# Pairing a minibinder with a strand and helix of a KEOPS subunit

A strand edge asks its partner for backbone hydrogen bonds, while the nonpolar side chains between that strand and a neighbouring helix need cover from water. The site on this KEOPS complex subunit, from the TACK group, poses both problems within a rim of charged residues. All structures and binding outcomes here come from computation, and none is measured.

Target sequence: MYKAIKISLKIRGENLKREDLNAIKKALKPDDVGLTHTSIKYDTSKGYLEIFIETSRSIDSLRGTLNDLLRCLKTALNILED

Starting minibinder, 84 residues: MSAAERAVDLLRDEAEEFLDEKGLAEDYELRIELAKDEDGDDEYVFSLLYTRKNGAPVELVFTISTDEVEIAELALEQLKEFLA

The binder lays its third strand along the target's strand, from Lys6 to Glu14, and its second helix against the target's helix, from Ile59 to Lys74. Every edit is to the binder. Each variant is built on the template, the best design so far, and compared with it.

## The strands and the binder's second helix

Arginine 52 to tryptophan with glutamate 59 to aspartate, versus the template: a tie in predicted binding. In the second strand, Trp52 gives up a salt bridge to target Glu81 but still packs there and adds target Leu16 and Leu80. In the third, Asp59 keeps the backbone bond and salt bridge to target Arg12. The new nonpolar contact may simply offset the lost charge pair.

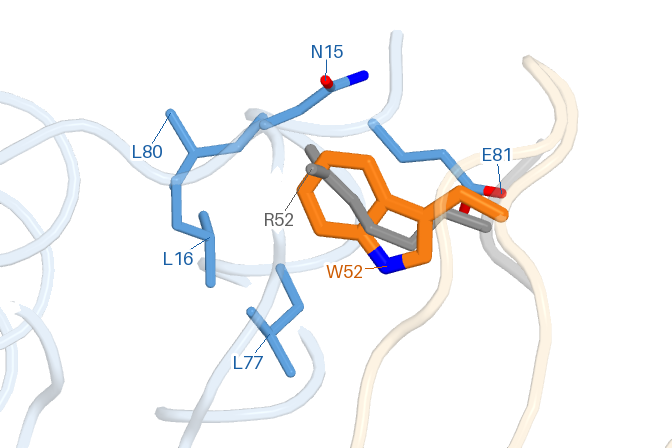
Arginine 52 to tryptophan near target Leu16, Leu80 and Glu81, with the old side chain gray, the new one orange and target residues blue. Here and below, any dashes link polar atoms that lie close in one sampled model; the text counts only contacts that most of the models share.

The glutamate 81 to aspartate variant is predicted to preserve affinity. The shorter acid, late in the binder's helix, loses the hydrogen bond to target Asn67 and only grazes that residue and Lys74. The bond seems to be worth little, perhaps because water can replace it.

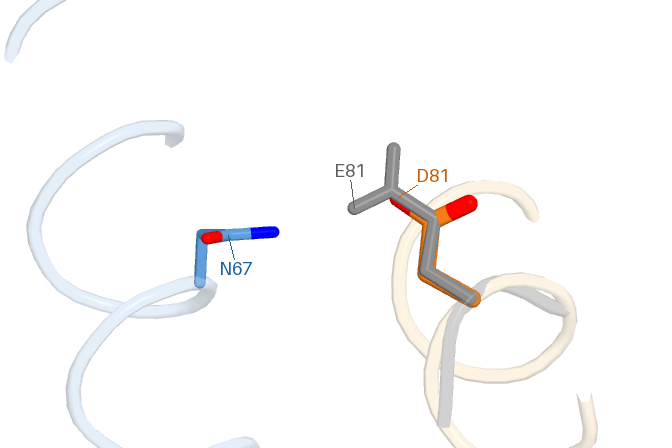
Glutamate 81 to aspartate beside target Asn67.

Glutamate 70 to glutamine with leucine 83 to glutamate is likely a large setback. At one end of the helix, Gln70 loosens the packing on target Ile59. At the other, residue 83 only brushes target Lys74, before and after. Farther away, binder Pro57 loses its backbone bond to target Glu14. These contacts do not readily explain so large a drop, and neither edit is isolated.

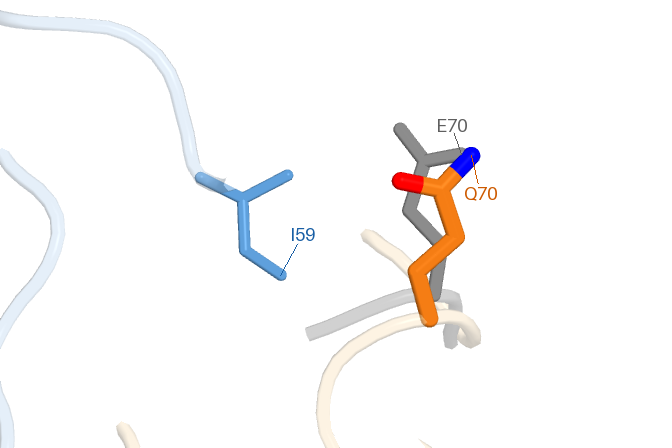
Glutamate 70 to glutamine beside target Ile59.

Looking at threonine 63 to valine with phenylalanine 82 to leucine, the predicted binding verdict is unfavorable. Val63 keeps the strand's backbone bond to target Ser8. Near the helix end, Phe82 packs on target Leu73 and Lys74 and hydrogen-bonds to Lys74 through its backbone, whereas Leu82 retains only the Lys74 packing. Losing the ring is a plausible cause, though the valine may contribute.

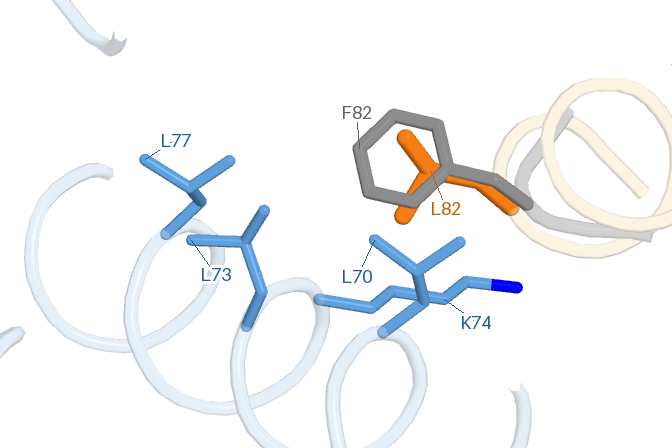
Phenylalanine 82 to leucine among target Leu70, Leu73, Lys74 and Leu77.

Alanine 75 to valine versus the template, in predicted binding: advantage to the variant. Alanine at this helix position makes no consistent target contact, while valine just reaches target Ile7 and Leu66, perhaps filling a small nonpolar gap. Binder Phe62 also shifts from target Leu66 to Leu70, but it does so in the neutral Asp81 variant too. Val75 joins the template.

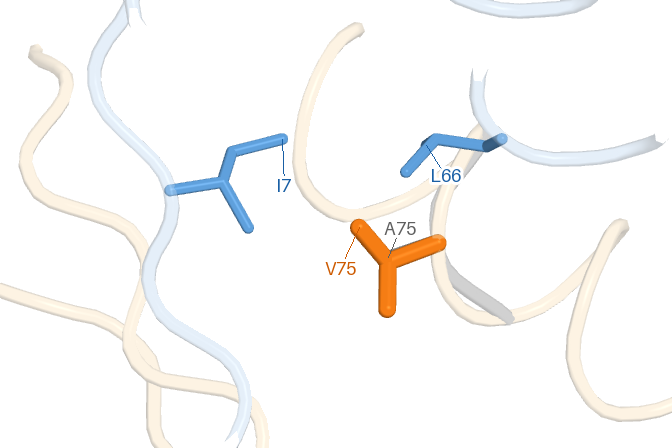
Alanine 75 to valine near target Ile7 and Leu66.

The variant carrying isoleucine 64 to valine and glutamate 81 to leucine is modelled as affinity-preserving. Val64, at the end of the third strand, still packs on target Ile7 despite being smaller. Leu81 cannot hydrogen-bond to target Asn67, which again suggests that this bond is dispensable.

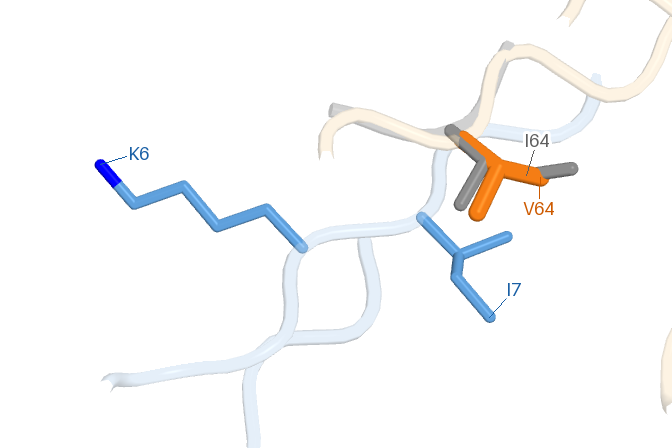
Isoleucine 64 to valine beside target Lys6 and Ile7.

Glutamate 59 to tyrosine with threonine 63 to asparagine is likely a wash. Tyr59 drops the salt bridge to target Arg12, and Asn63 adds a hydrogen bond to target Lys10. Both keep their backbone bonds, to target Arg12 and Ser8, so the pairing appears to tolerate varied side chains here.

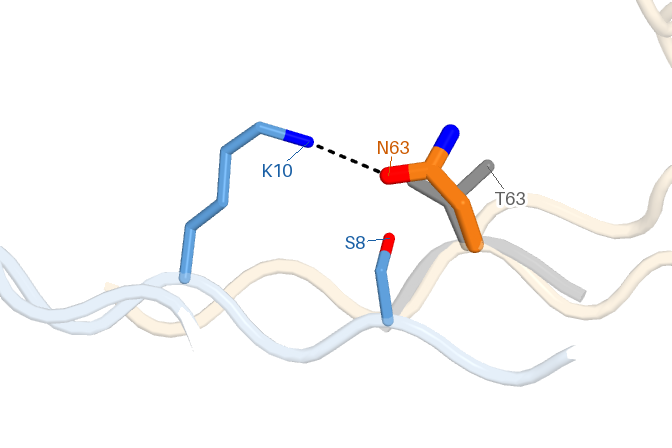
Threonine 63 to asparagine beside target Ser8 and Lys10.

For glutamine 78 to tryptophan, the computed binding verdict is unfavorable. From the binder's helix, Gln78 packs on target Leu66 and Asn67 and hydrogen-bonds to both the side chain and backbone of Asn67. Trp78 packs on target Asn67 and Leu70 without those bonds, and binder Leu74 loses target Leu62. The rigid ring may be too bulky to let the helices settle together.

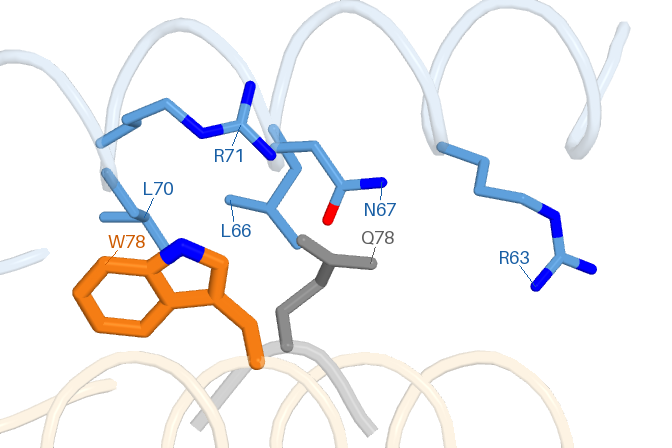
Glutamine 78 to tryptophan among target Arg63, Leu66, Asn67 and Leu70.

## The flanking loops and the helix rim

Asparagine 54 to glutamate with glutamine in place of glutamate 81, versus the template: predicted binding is level. Loop residue 54 only skims target Glu81 in either form. Binder Gln81 keeps the hydrogen bond to target Asn67, which an amide can make without a charge.

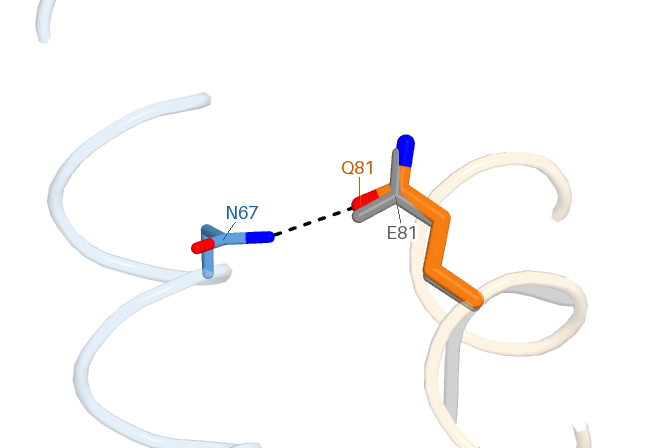
Glutamate 81 to glutamine beside target Asn67.

The serine 65 to glutamine variant is expected to preserve affinity. Just past the third strand, it keeps the backbone bond to target Lys6 and adds packing on that residue. This modest contact from a flexible, polar side chain brings no evident gain.

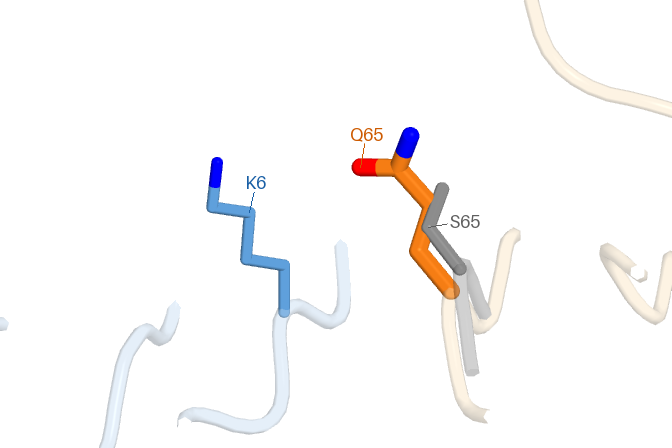
Serine 65 to glutamine beside target Lys6.

Glutamine 78 to methionine with leucine 83 to valine probably leaves binding unchanged. Met78 loses the hydrogen bonds to target Asn67 but packs on target Leu66, Asn67 and Leu70, while Val83 withdraws from target Lys74. A flexible chain may compensate through packing where tryptophan cannot.

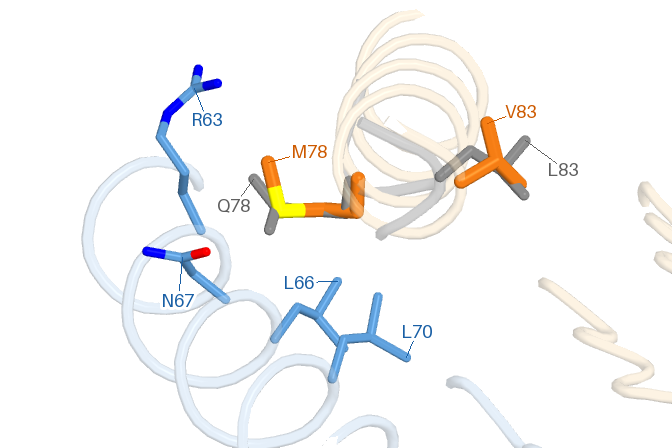
Glutamine 78 to methionine and leucine 83 to valine, with target Arg63, Leu66, Asn67 and Leu70.

Looking at glutamate 68 to phenylalanine, the modelled binding verdict is neutral. This loop residue goes from grazing target Ile59 to packing on target Lys3 and Ile5. Binder Ser65 meanwhile loses its backbone bond to target Lys6, which may cancel the benefit.

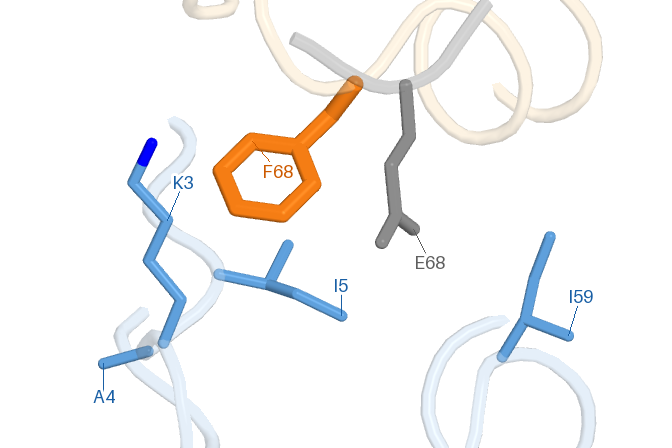
Glutamate 68 to phenylalanine near target Lys3, Ile5 and Ile59.

## Both faces of the pairing strand

Phenylalanine 62 to arginine versus the template, in predicted binding: a large advantage to the template. Both side chains pack on target Leu9 and Leu70, so the contact partners alone do not explain the result. The likely cost is placing a charged group between leucines, where it sheds water without finding a counter-charge.

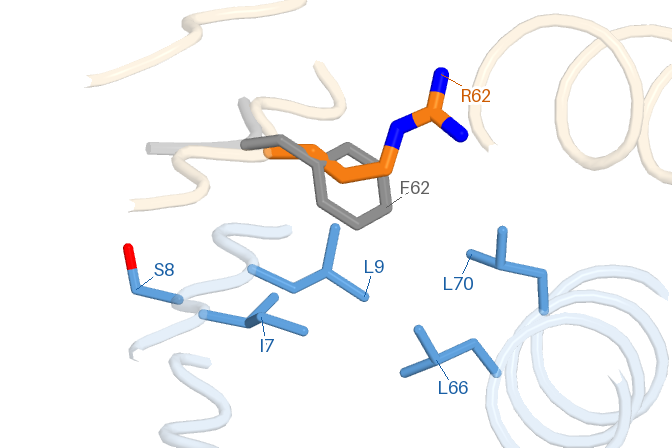
Phenylalanine 62 to arginine among target Ile7, Leu9, Leu66 and Leu70.

The valine 61 to glutamine variant is computed to be affinity-preserving. The backbone bond to target Lys10 persists. Side chains alternate along a strand, so this one should point away from the leucines around binder Phe62, leaving room for a polar group.

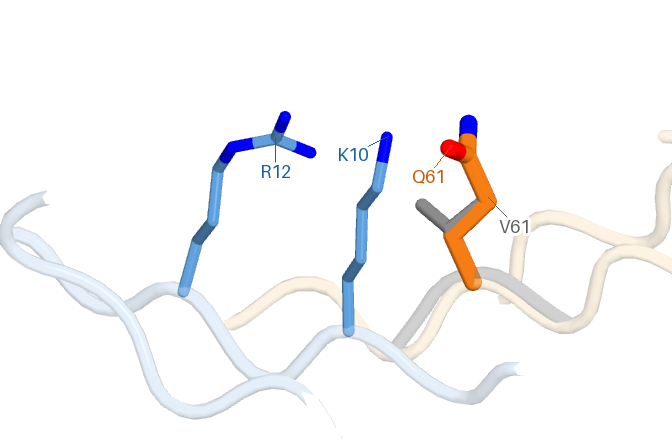
Valine 61 to glutamine near target Lys10 and Arg12.

Glutamate 59 to glycine with leucine 60 to lysine is likely a severe setback. Gly59 loses both the backbone bond and the salt bridge to target Arg12, and Lys60 abandons leucine's packing on target Ile11 and Leu73. The strand slips by two residues: binder Val61 now pairs with target Arg12, and Thr63 with target Lys10. Glycine's flexibility, lysine's charge at a nonpolar position, or both could be responsible.

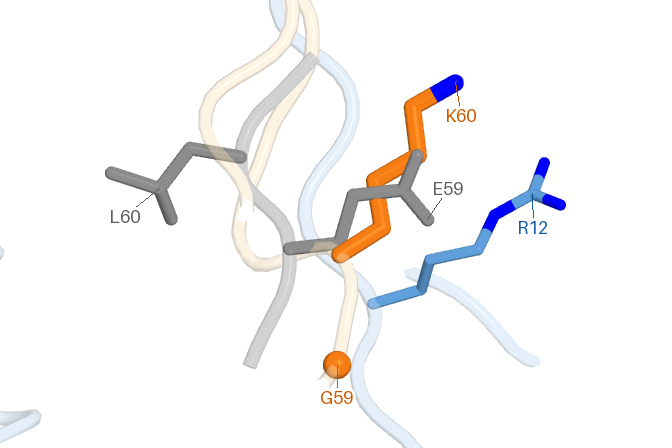
Leucine 60 to lysine and glutamate 59 to glycine near target Arg12, with the old binder laid onto the new pose.

## The interface edges and the target helix

For glutamate 81 to arginine, the predicted binding verdict is neutral. Arg81 makes only glancing contact with target Asn67 and Lys74, and both it and binder Gln78 lose hydrogen bonding to Asn67. Tolerance of a charge reversal suggests a largely exposed position.

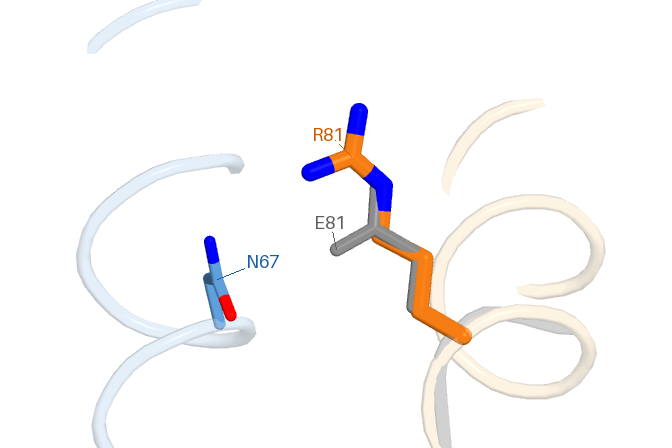
Glutamate 81 to arginine beside target Asn67.

Arginine 52 to aspartate with serine 65 to phenylalanine, versus the template: predicted binding favors the variant. Phe65 keeps the backbone bond to target Lys6 and packs across target Lys6, Ile7 and Ser8. Asp52 replaces the salt bridge to target Glu81 with a nearby like charge, normally a penalty. However, binder Lys53 gains a salt bridge to target Asp82, and binder Asn54 a hydrogen bond to the backbone of target Glu81. The ring's wider cover or the new loop contacts could explain the gain, and neither edit is tested alone. Both join Val75 in the template.

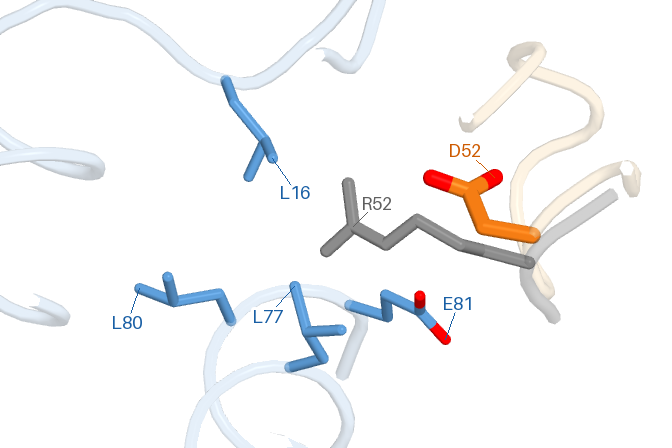
Arginine 52 to aspartate near target Leu16, Leu77, Leu80 and Glu81.

The glutamine 78 to glutamate variant is predicted to preserve affinity. Glu78 still packs on and hydrogen-bonds to target Asn67, but loses the bond to its backbone and the contact with target Leu66. Binder Glu77 also loses its salt bridge to target Arg63. A side chain of similar shape seems to suffice.

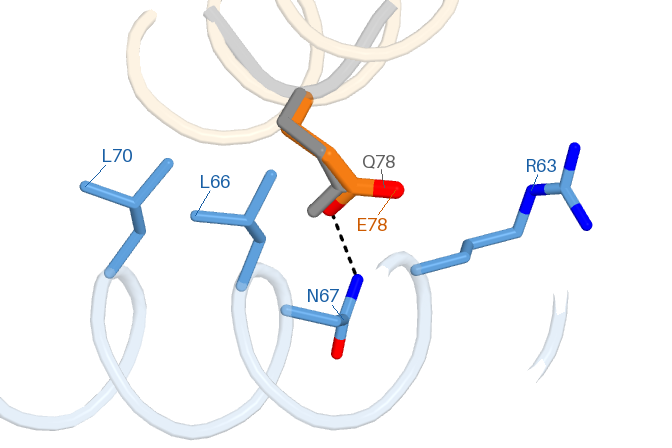
Glutamine 78 to glutamate among target Arg63, Leu66, Asn67 and Leu70.

Glutamine 78 to glutamate with alanine 84 to asparagine is likely a wash. Glu78 behaves as it does alone. The terminal residue goes from light contact with target Lys74 to a backbone hydrogen bond with it, apparently worth little at a chain end.

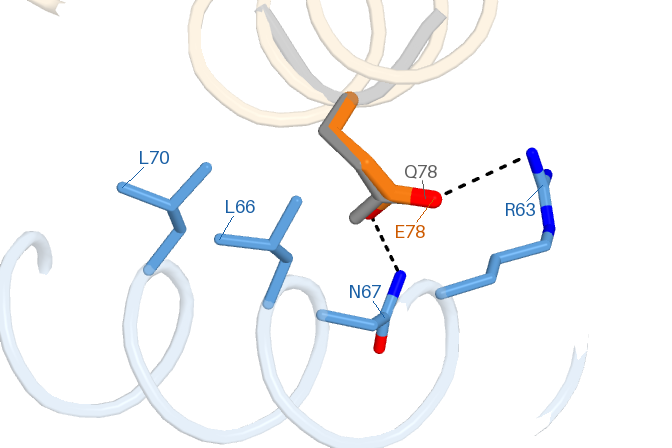
Glutamine 78 to glutamate in the paired variant, with target Arg63, Leu66, Asn67 and Leu70.

## What this target wants from a binder

The best design carries alanine 75 to valine, arginine 52 to aspartate and serine 65 to phenylalanine. It is predicted to bind better than the starting design, with a confidently modelled interface.

Its sequence: MSAAERAVDLLRDEAEEFLDEKGLAEDYELRIELAKDEDGDDEYVFSLLYTDKNGAPVELVFTIFTDEVEIAELVLEQLKEFLA

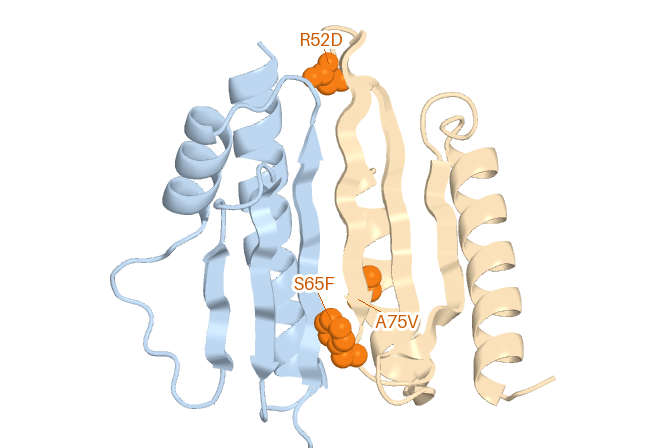
The whole final complex, with the target pale blue, the binder pale orange and side chains that differ from the start as orange spheres.

The predictions favor a strand held in register by backbone bonds from binder positions 57, 59, 61, 63 and 65. Side chains at 59, 61 and 63 can vary, while the inward face appears to need nonpolar residues: Phe62 on target Leu9 and Leu70, and probably Leu60 on target Ile11 and Leu73.

On the binder's helix, they favor valine over alanine at 75, a glutamine-sized or flexible side chain at 78 and probably an aromatic ring at 82. Ile71 and Leu74 supply further nonpolar packing, though neither is varied. Binder position 81 accepts acidic, basic, neutral polar and nonpolar residues. At the edges, Phe65 and Asp52 are favored as a pair.

The predictions argue against arginine at 62 and tryptophan at 78. They also disfavor Gly59 with Lys60, Gln70 with Glu83, and Val63 with Leu82, without separating the partners. Overall, nonpolar fit and strand register appear to matter more than any single hydrogen bond or salt bridge at the rim.